# Reading a nanobody interface, swap by swap

The target is a helix-turn-helix protein from Lachnospiraceae, possibly one domain of a longer chain.

Target sequence: MEESGGTTEKIGERIYKQRKRKRLTQQELADKMYIPKSTISAYENNKVDIKGSVITELSRHLETTPNYLLGYETSNNSFVNEALELLQSIKDEKVQEILIVQIKTITNKLEDTEERRRLHG

Starting nanobody: QVQLVESGGGSAQPGGSLRLSCAVSGSISGIYALGWFRQAPGKQRELVARINVVLEIINYADSVKGRFTISRDNGWNTVYLQSNSLKPEDSAVYYCNVAVYIGLTIRYESYWGQGTQVTVSS

Backbone model:
């Protein structure tokens, strides 16, 4: 149960896990999405191929991402995960702009340094 | 401000038909879902039929499947309920219910109509 490997787990299982994490019944999720409970059940049991619009709405209501539901990307980089959480907590648009500029400056400088080492030795 | 204009209710004989209409107007950015609920005296309001416009999913109550058809006008904010093979049990106040986007947000808000009476004689 602890292994959330993307290649063997289908989208239905990932939907189920996120619904349970949100402590929602199938009926409650269906009500939030204005669709039948049987439709949610069909998605969770992998009975139908799920349209992209549905994946987007599921992600919104379950507070997860399309990438997670699809099993497309699983980042294990703790630095990136921590940075994402910190950045999401920053709501001031001016602070956001300043941070983005600083990050761009640092990354450009690092790329310049690494390229010089590669070219000269 | 969102406004709902319901029409098409009235009286019918058993086996007859009625076509309900609900037009949505006002300051809306779009329609997420449109549908019909009904409530008979002393009973709880129940879903009759609903279209989730964004997800393209239609839902019918078991009691009306095969007899009622929900549809919408292309490009216009109107939902219809074609109610065929009417039974006395279908007598109720029918309410239009819509979920609409307001402004530029991706959130939607739910609105209800005033209701229209459908009476099928016994």
């Amino acid at each position: 149960m602890e292994e959330s490997g993307g290649t063997t787990e289908k989208i239905g299982e990932r939907i189920y896990k996120q619904r349970k994490r949100k402590r929602l019944t199938q009926q409650e999720l269906a009500d939030k999405m204005y669709i039948p409970k049987s439709t949610i059940s069909a998605y969770e049991n992998n009975k139908v191929d799920i349209k992209g619009s549905v994946i987007t709405e599921l992600s919104r209501h379950l507070e997860t991402t399309p990438n997670y539901l699809l099993g497309y990307e699983t980042s294990n980089n703790s630095f990136v995960n921590e940075a994402l959480e910190l950045l999401q907590s920053i709501k001031d648009e001016k602070v956001q702009e300043i941070l983005i500029v600083q990050i761009k400056t640092i990354t450009n400088k690092l790329e310049d340094t690494e390229e010089r080492r590669r070219l000269h030795g | 401000q969102v406004q709902l204009v319901e029409s098409g209710g009235g009286s019918a004989q058993p086996g007859g038909s009625l076509r309900l209409s609900c037009a949505v107007s006002g300051s809306i950015s779009g329609i997420y879902a449109l549908g019909w609920f009904r409530q008979a005296p002393g009973k709880q309001r129940e879903l009759v039929a609903r279209i989730n416009v964004v997800l393209e999913i239609i839902n019918y109550a078991d009691s009306v499947k095969g007899r009622f058809t929900i549809s919408r006008d292309n490009g216009w904010n109107t939902v219809y309920l074609q109610s065929n093979s009417l039974k006395p049990e279908d007598s109720a106040v029918y309410y239009c219910n819509v979920a609409v986007y307001i402004g530029l947000t991706i959130r939607y808000e739910s609105y209800w109509g005033q209701g229209t009476q459908v009476t099928v004689s016994s």

The site includes the target's Tyr34–Ile35–Pro36 loop, neighbouring Lys32 and Met33, and a mostly helical stretch from Lys51 to His61. Structures and binding outcomes here are all computed, and nothing was measured.

Each candidate is built from the best design so far and compared with it. Swaps are always in the nanobody, whose binding loops are CDR1, CDR2 and CDR3. Numbering is sequential along each chain, not by an antibody scheme.

## Contacts along the target's loop and helix

What does Leu55Arg do in CDR2, where leucine rests against target Ser53, Val54 and Glu57 and its backbone hydrogen-bonds to target Lys51?

Result: Computed binding goes down, and no reliable pose emerges. A charged side chain probably suits this partly nonpolar spot poorly.

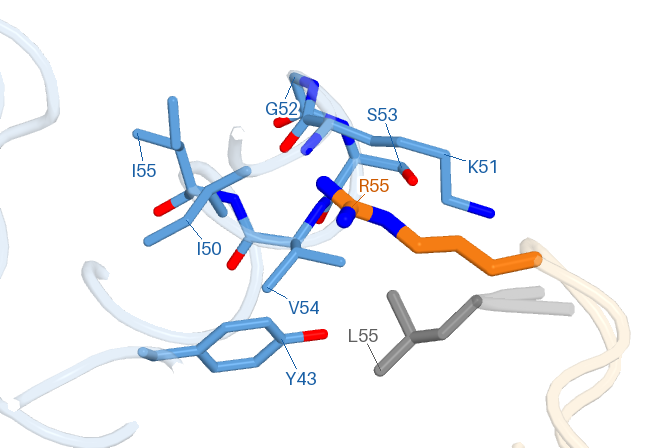
Leu55Arg overlaid on the earlier pose near target Lys51, Ser53 and Val54, with the old side chain gray, the new orange and target residues blue. Dashes in these pictures mark polar contacts in a single prediction; only those that persist from model to model count as bonds in the text.

What follows from Ala99Asn with Tyr108Thr in CDR3? Both original residues touch target Tyr34, and Tyr108 also hydrogen-bonds to target His61 and the Lys32 backbone.

Result: Predicted affinity decreases, leaving the docking uncertain. Either added polarity or the lost ring could be responsible.

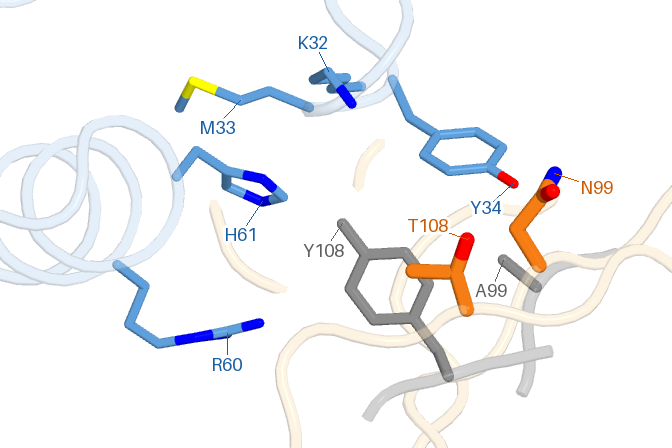
Ala99Asn and Tyr108Thr overlaid on the earlier pose near target Lys32, Tyr34 and His61.

In CDR2, Asn52 hydrogen-bonds to the target Met33 backbone and touches target Ile35. How does Asn52Tyr fare?

Result: Computed binding goes down, with no dependable placement. The ring probably cannot reproduce the amide's close fit to the backbone.

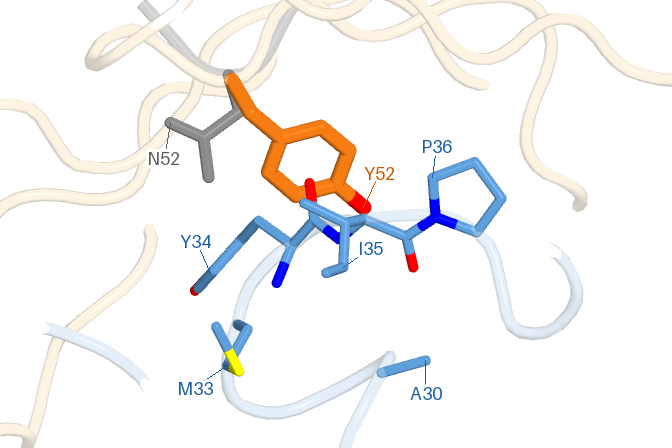
Asn52Tyr overlaid on the earlier pose near target Met33, Tyr34 and Ile35.

How does Asn52Thr do at that same backbone contact?

Result: The pose is unresolved and predicted affinity decreases. Threonine can hydrogen-bond, but may lack the reach.

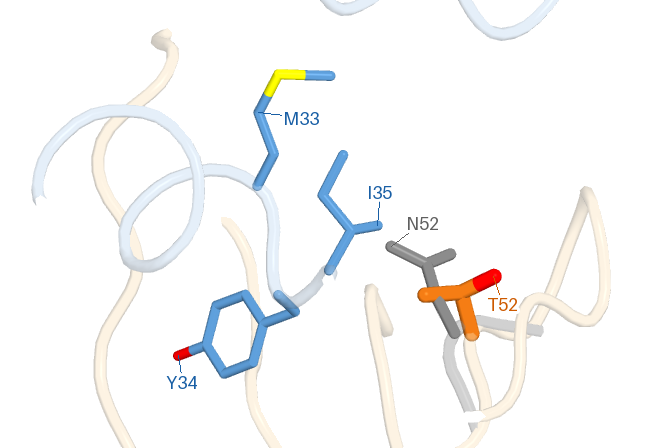
Asn52Thr overlaid on the earlier pose beside target Met33 and Ile35.

CDR2's Ile57 lies against target Ile35 and Pro36, and Asn59 against that same proline. What happens with Ile57Met plus Asn59Lys?

Result: Computed binding goes down without a trustworthy pose. Longer, flexible chains may fit this loop less well, though neither swap is isolated.

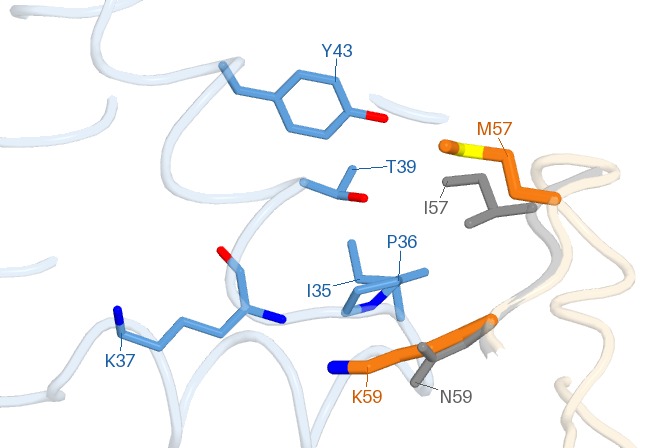
Ile57Met and Asn59Lys overlaid on the earlier pose near target Ile35 and Pro36.

## CDR3 and the surroundings of target Tyr34

Leu104 in CDR3 has no lasting contact with the target. What does Leu104Gly do?

Result: Predicted affinity increases, and this becomes the best design so far. Glycine makes no steady contact either, so contacts do not explain the gain; extra backbone freedom is one possibility.

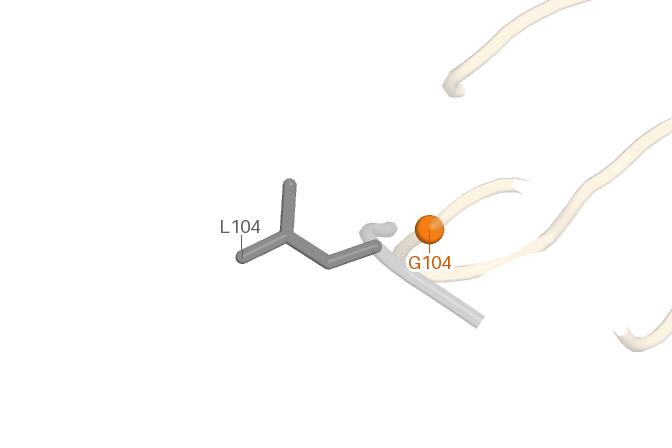
Leu104Gly, with no target residue close enough to draw.

With Gly104 carried forward, what does Asn52Ser do to the residue bonded to target Met33?

Result: Computed binding goes down, and the placement is doubtful. Like threonine, serine may be too short.

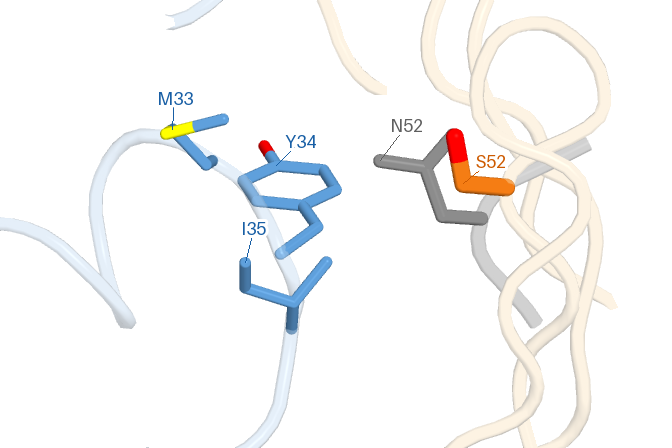
Asn52Ser beside target Met33, Tyr34 and Ile35.

What about Asn52Tyr with Asn59Ser, changing residues that meet target Met33, Ile35 and Pro36?

Result: Predicted affinity decreases sharply, with no credible pose. Asn52Tyr was unfavourable alone, but in a different background, so serine's share is unclear.

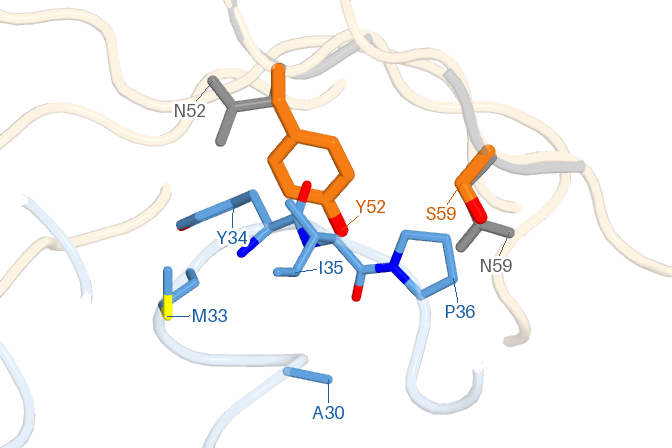
Asn52Tyr and Asn59Ser overlaid on the earlier pose near target Met33, Ile35 and Pro36.

Ala99 sets its methyl group against target Tyr34. How does Ala99Ile compare?

Result: Computed binding goes up, and the swap is kept. Isoleucine still touches target Tyr34, probably filling the space better. The binder's Asn52 gains a hydrogen bond to that tyrosine's backbone, while its Ala33 loses contact with the residue. Binder Tyr108 trades its bond to target Lys32 for one to target Glu57, which binder Tyr32 stops hydrogen-bonding to.

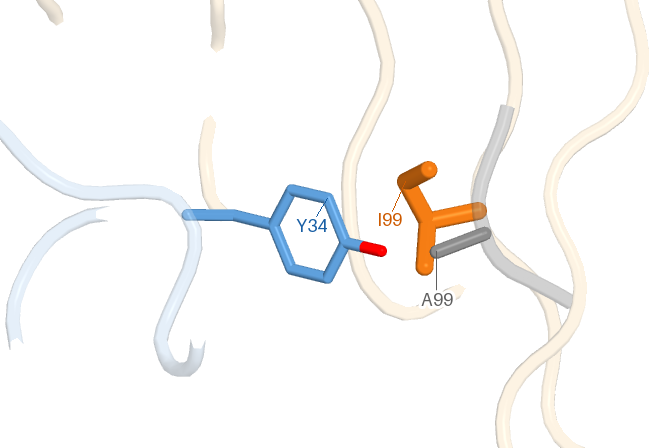
Ala99Ile next to target Tyr34.

Ile99 now leans on target Tyr34. What does Ile99Met bring?

Result: A large decrease in predicted affinity follows, and the docking becomes unreliable. Nonpolar character alone seems insufficient; isoleucine's compact, branched shape may matter.

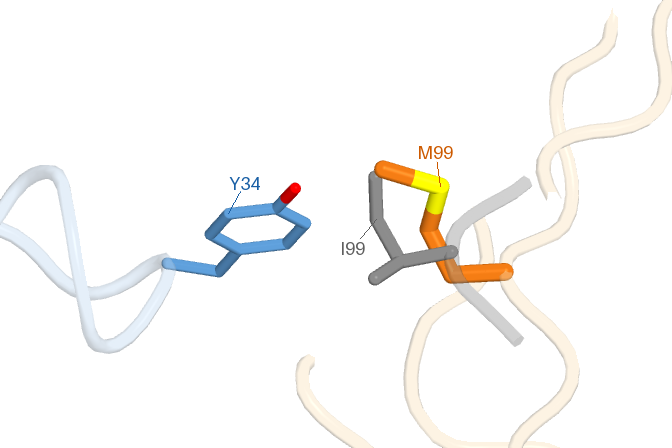
Ile99Met next to target Tyr34.

Asn52 now hydrogen-bonds to the backbone of both target Met33 and Tyr34, and still touches target Ile35. How does Asn52Ser fare in this setting?

Result: Computed binding goes down. Serine holds no steady contact, supporting the idea that reach matters. Binder Leu55 also loses target Ser53, and a new hydrogen bond from binder Tyr101 to target Arg60 does not compensate.

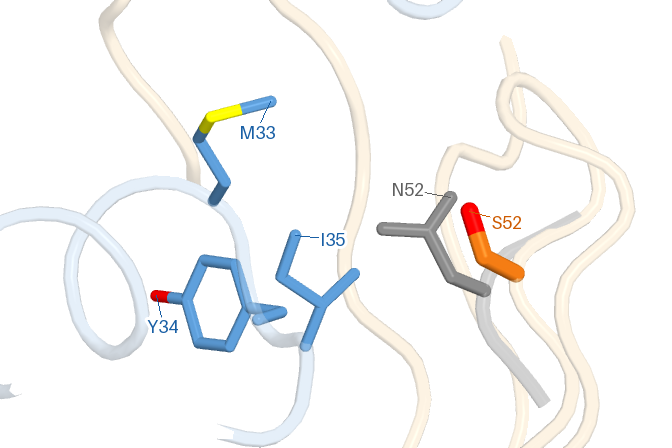
Asn52Ser near target Met33, Tyr34 and Ile35.

## The helical face and the adjoining loop

What does Lys do in the swap Leu55Lys, where leucine meets target Lys51, Ser53, Val54 and Glu57?

Result: Predicted affinity decreases steeply, and no pose can be trusted. As with arginine, nearby target Glu57 apparently cannot offset the cost of charge here.

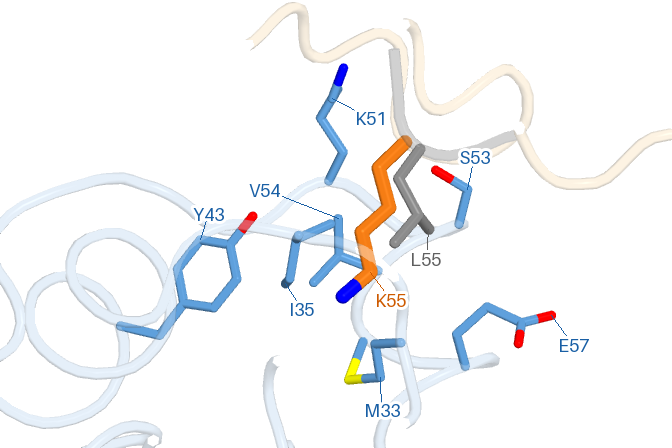
Leu55Lys overlaid on the earlier pose near target Lys51, Val54 and Glu57.

Thr105 in CDR3 hydrogen-bonds through its backbone to target Arg60. What happens with Thr105Arg?

Result: Computed binding stays about level, so threonine remains. Arginine keeps the backbone bond and forms a salt bridge with target Glu57, but sits near positive target Arg60. Attraction and repulsion may cancel.

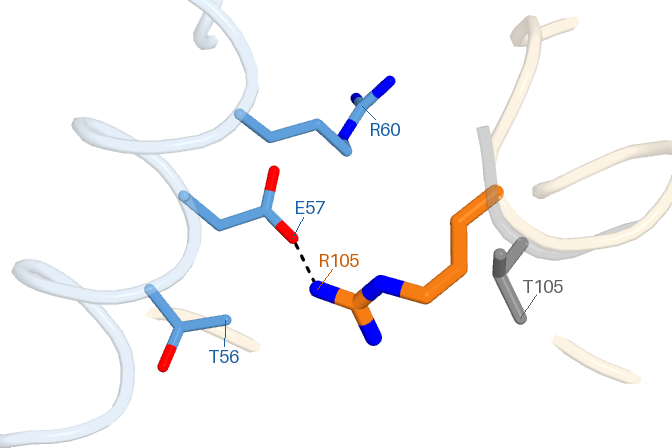
Thr105Arg with target Thr56, Glu57 and Arg60.

What does Asn52Phe do where the amide bonds to target Met33 and Tyr34?

Result: Computed binding goes far down, with the pose left undetermined. Phenylalanine adds bulk and has no side-chain hydrogen-bonding group, a likely mismatch for exposed backbone.

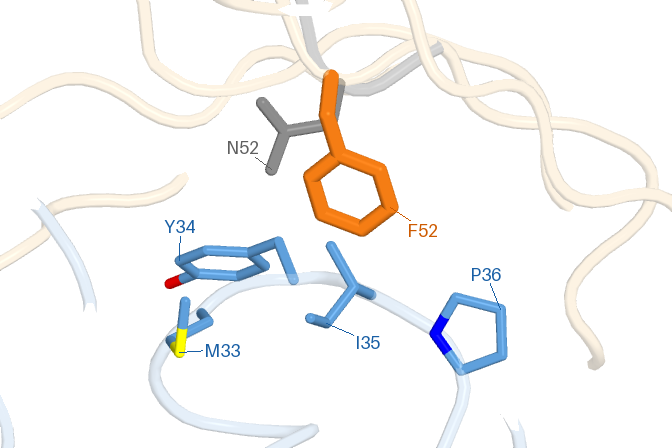
Asn52Phe overlaid on the earlier pose near target Met33, Tyr34 and Ile35.

The binder's Val54, in CDR2, makes a backbone hydrogen bond to target Ser53. How does Val54Trp fare?

Result: Predicted affinity decreases. Tryptophan lies against target Glu57, and the Ser53 bond disappears. Binder Tyr32 regains its bond to target Glu57 but loses that to Met33, while binder Asn52 loses its bond to target Tyr34. The large ring may shift the binder off the target's backbone.

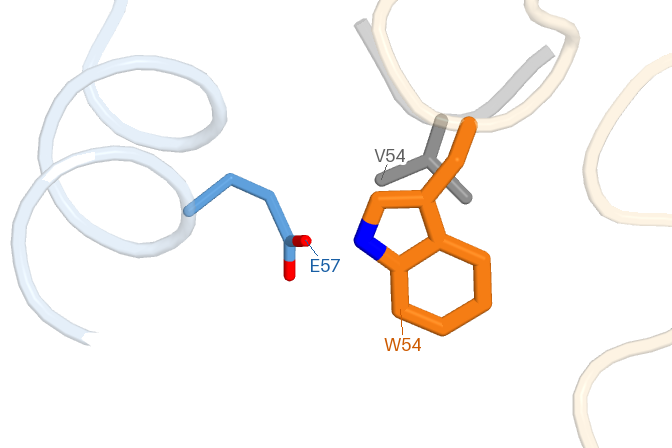
Val54Trp beside target Glu57.

What comes of Leu55Glu with Arg107Phe? The leucine covers target Ser53, Val54 and Glu57, while CDR3's Arg107 only grazes target Arg60.

Result: Computed binding goes down heavily, without a convincing pose. This fits the pattern of charge at position 55, although Arg107Phe may contribute.

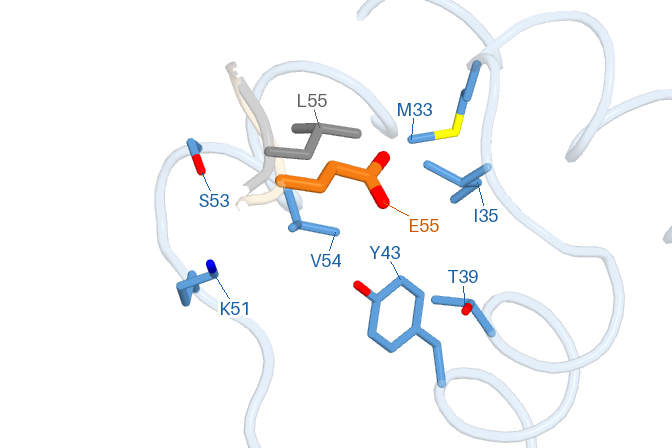
Leu55Glu overlaid on the earlier pose near target Lys51, Ser53 and Val54.

Tyr32 in CDR1 hydrogen-bonds to the target Met33 backbone and contacts target Tyr34 and Glu57; binder Ile57 touches target Ile35. What do Tyr32Phe and Ile57Phe do together?

Result: Predicted affinity decreases greatly, and the docking is unclear. The missing hydroxyl, crowding at position 57, or both could explain it.

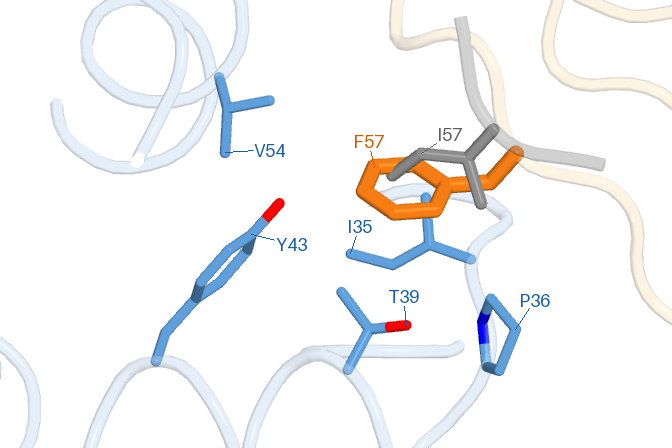
Ile57Phe near target Ile35, Pro36 and Tyr43.

In CDR3, Tyr101 just brushes target Arg60 and Ile106 rests on it. What happens with Tyr101Gln plus Ile106Thr?

Result: Computed binding goes up substantially, and both swaps are kept. Gln101 hydrogen-bonds to target Glu57, and Thr106 touches target Arg60 and His61. Binder Gly104 gains a backbone bond to target Arg60, and binder Ile57 regains contact with target Pro36. Smaller, neutral polar residues probably suit this charged face, but neither swap earns the credit alone.

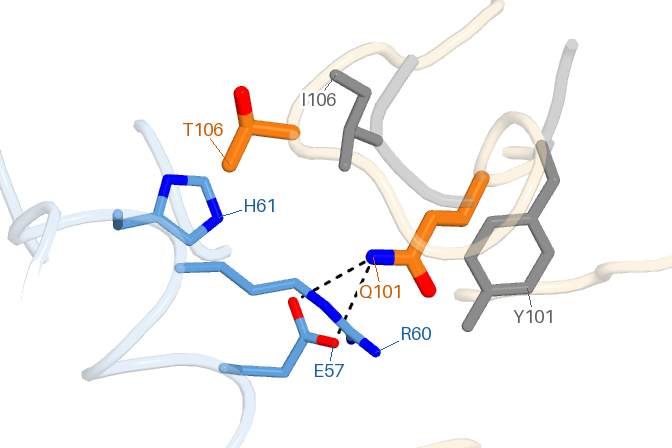
Tyr101Gln and Ile106Thr with target Glu57, Arg60 and His61.

## What this target wants from a binder

The best design overall carries Ala99Ile, Tyr101Gln, Leu104Gly and Ile106Thr, all in CDR3. Its predicted affinity is far above the starting design's, though confidence in the modelled interface is only moderate.

Final sequence: QVQLVESGGGSAQPGGSLRLSCAVSGSISGIYALGWFRQAPGKQRELVARINVVLEIINYADSVKGRFTISRDNGWNTVYLQSNSLKPEDSAVYYCNVIVQIGGTTRYESYWGQGTQVTVSS

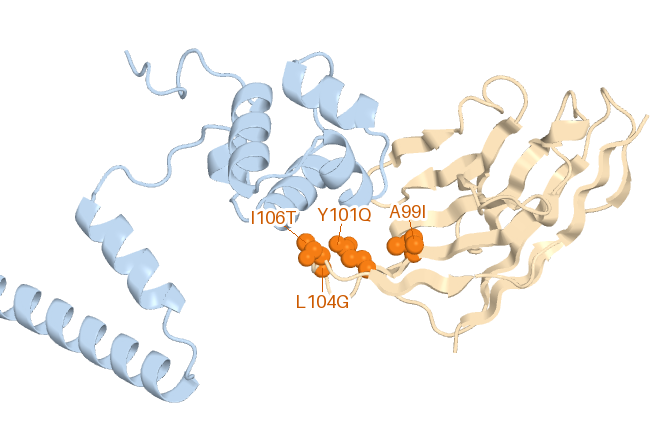
The final complex, with the target pale blue, the binder pale orange and side chains that differ from the start as orange spheres.

The predictions favor surrounding target Tyr34 with the binder's Tyr32, Arg50, Tyr108 and a branched, nonpolar Ile99. They favor an amide at binder position 52, where asparagine reaches the target's Met33 and Tyr34 backbone. Binder Ile57 and Asn59 cover the target's Ile35–Pro36 stretch, though they were only changed in paired swaps, as were Tyr32 and Tyr108.

Along the helix, the predictions favor nonpolar Leu55 against target Val54, with a modest-sized binder Val54 beside it. Target Glu57, Arg60 and His61 appear to suit neutral polar partners, namely binder Gln101, Thr106 and Tyr108, with glycine at position 104.

They disfavor charge at binder position 55, rings or short hydroxyl side chains at 52, tryptophan at 54 and methionine at 99. An added salt bridge from position 105, close to a like charge, brings no predicted gain.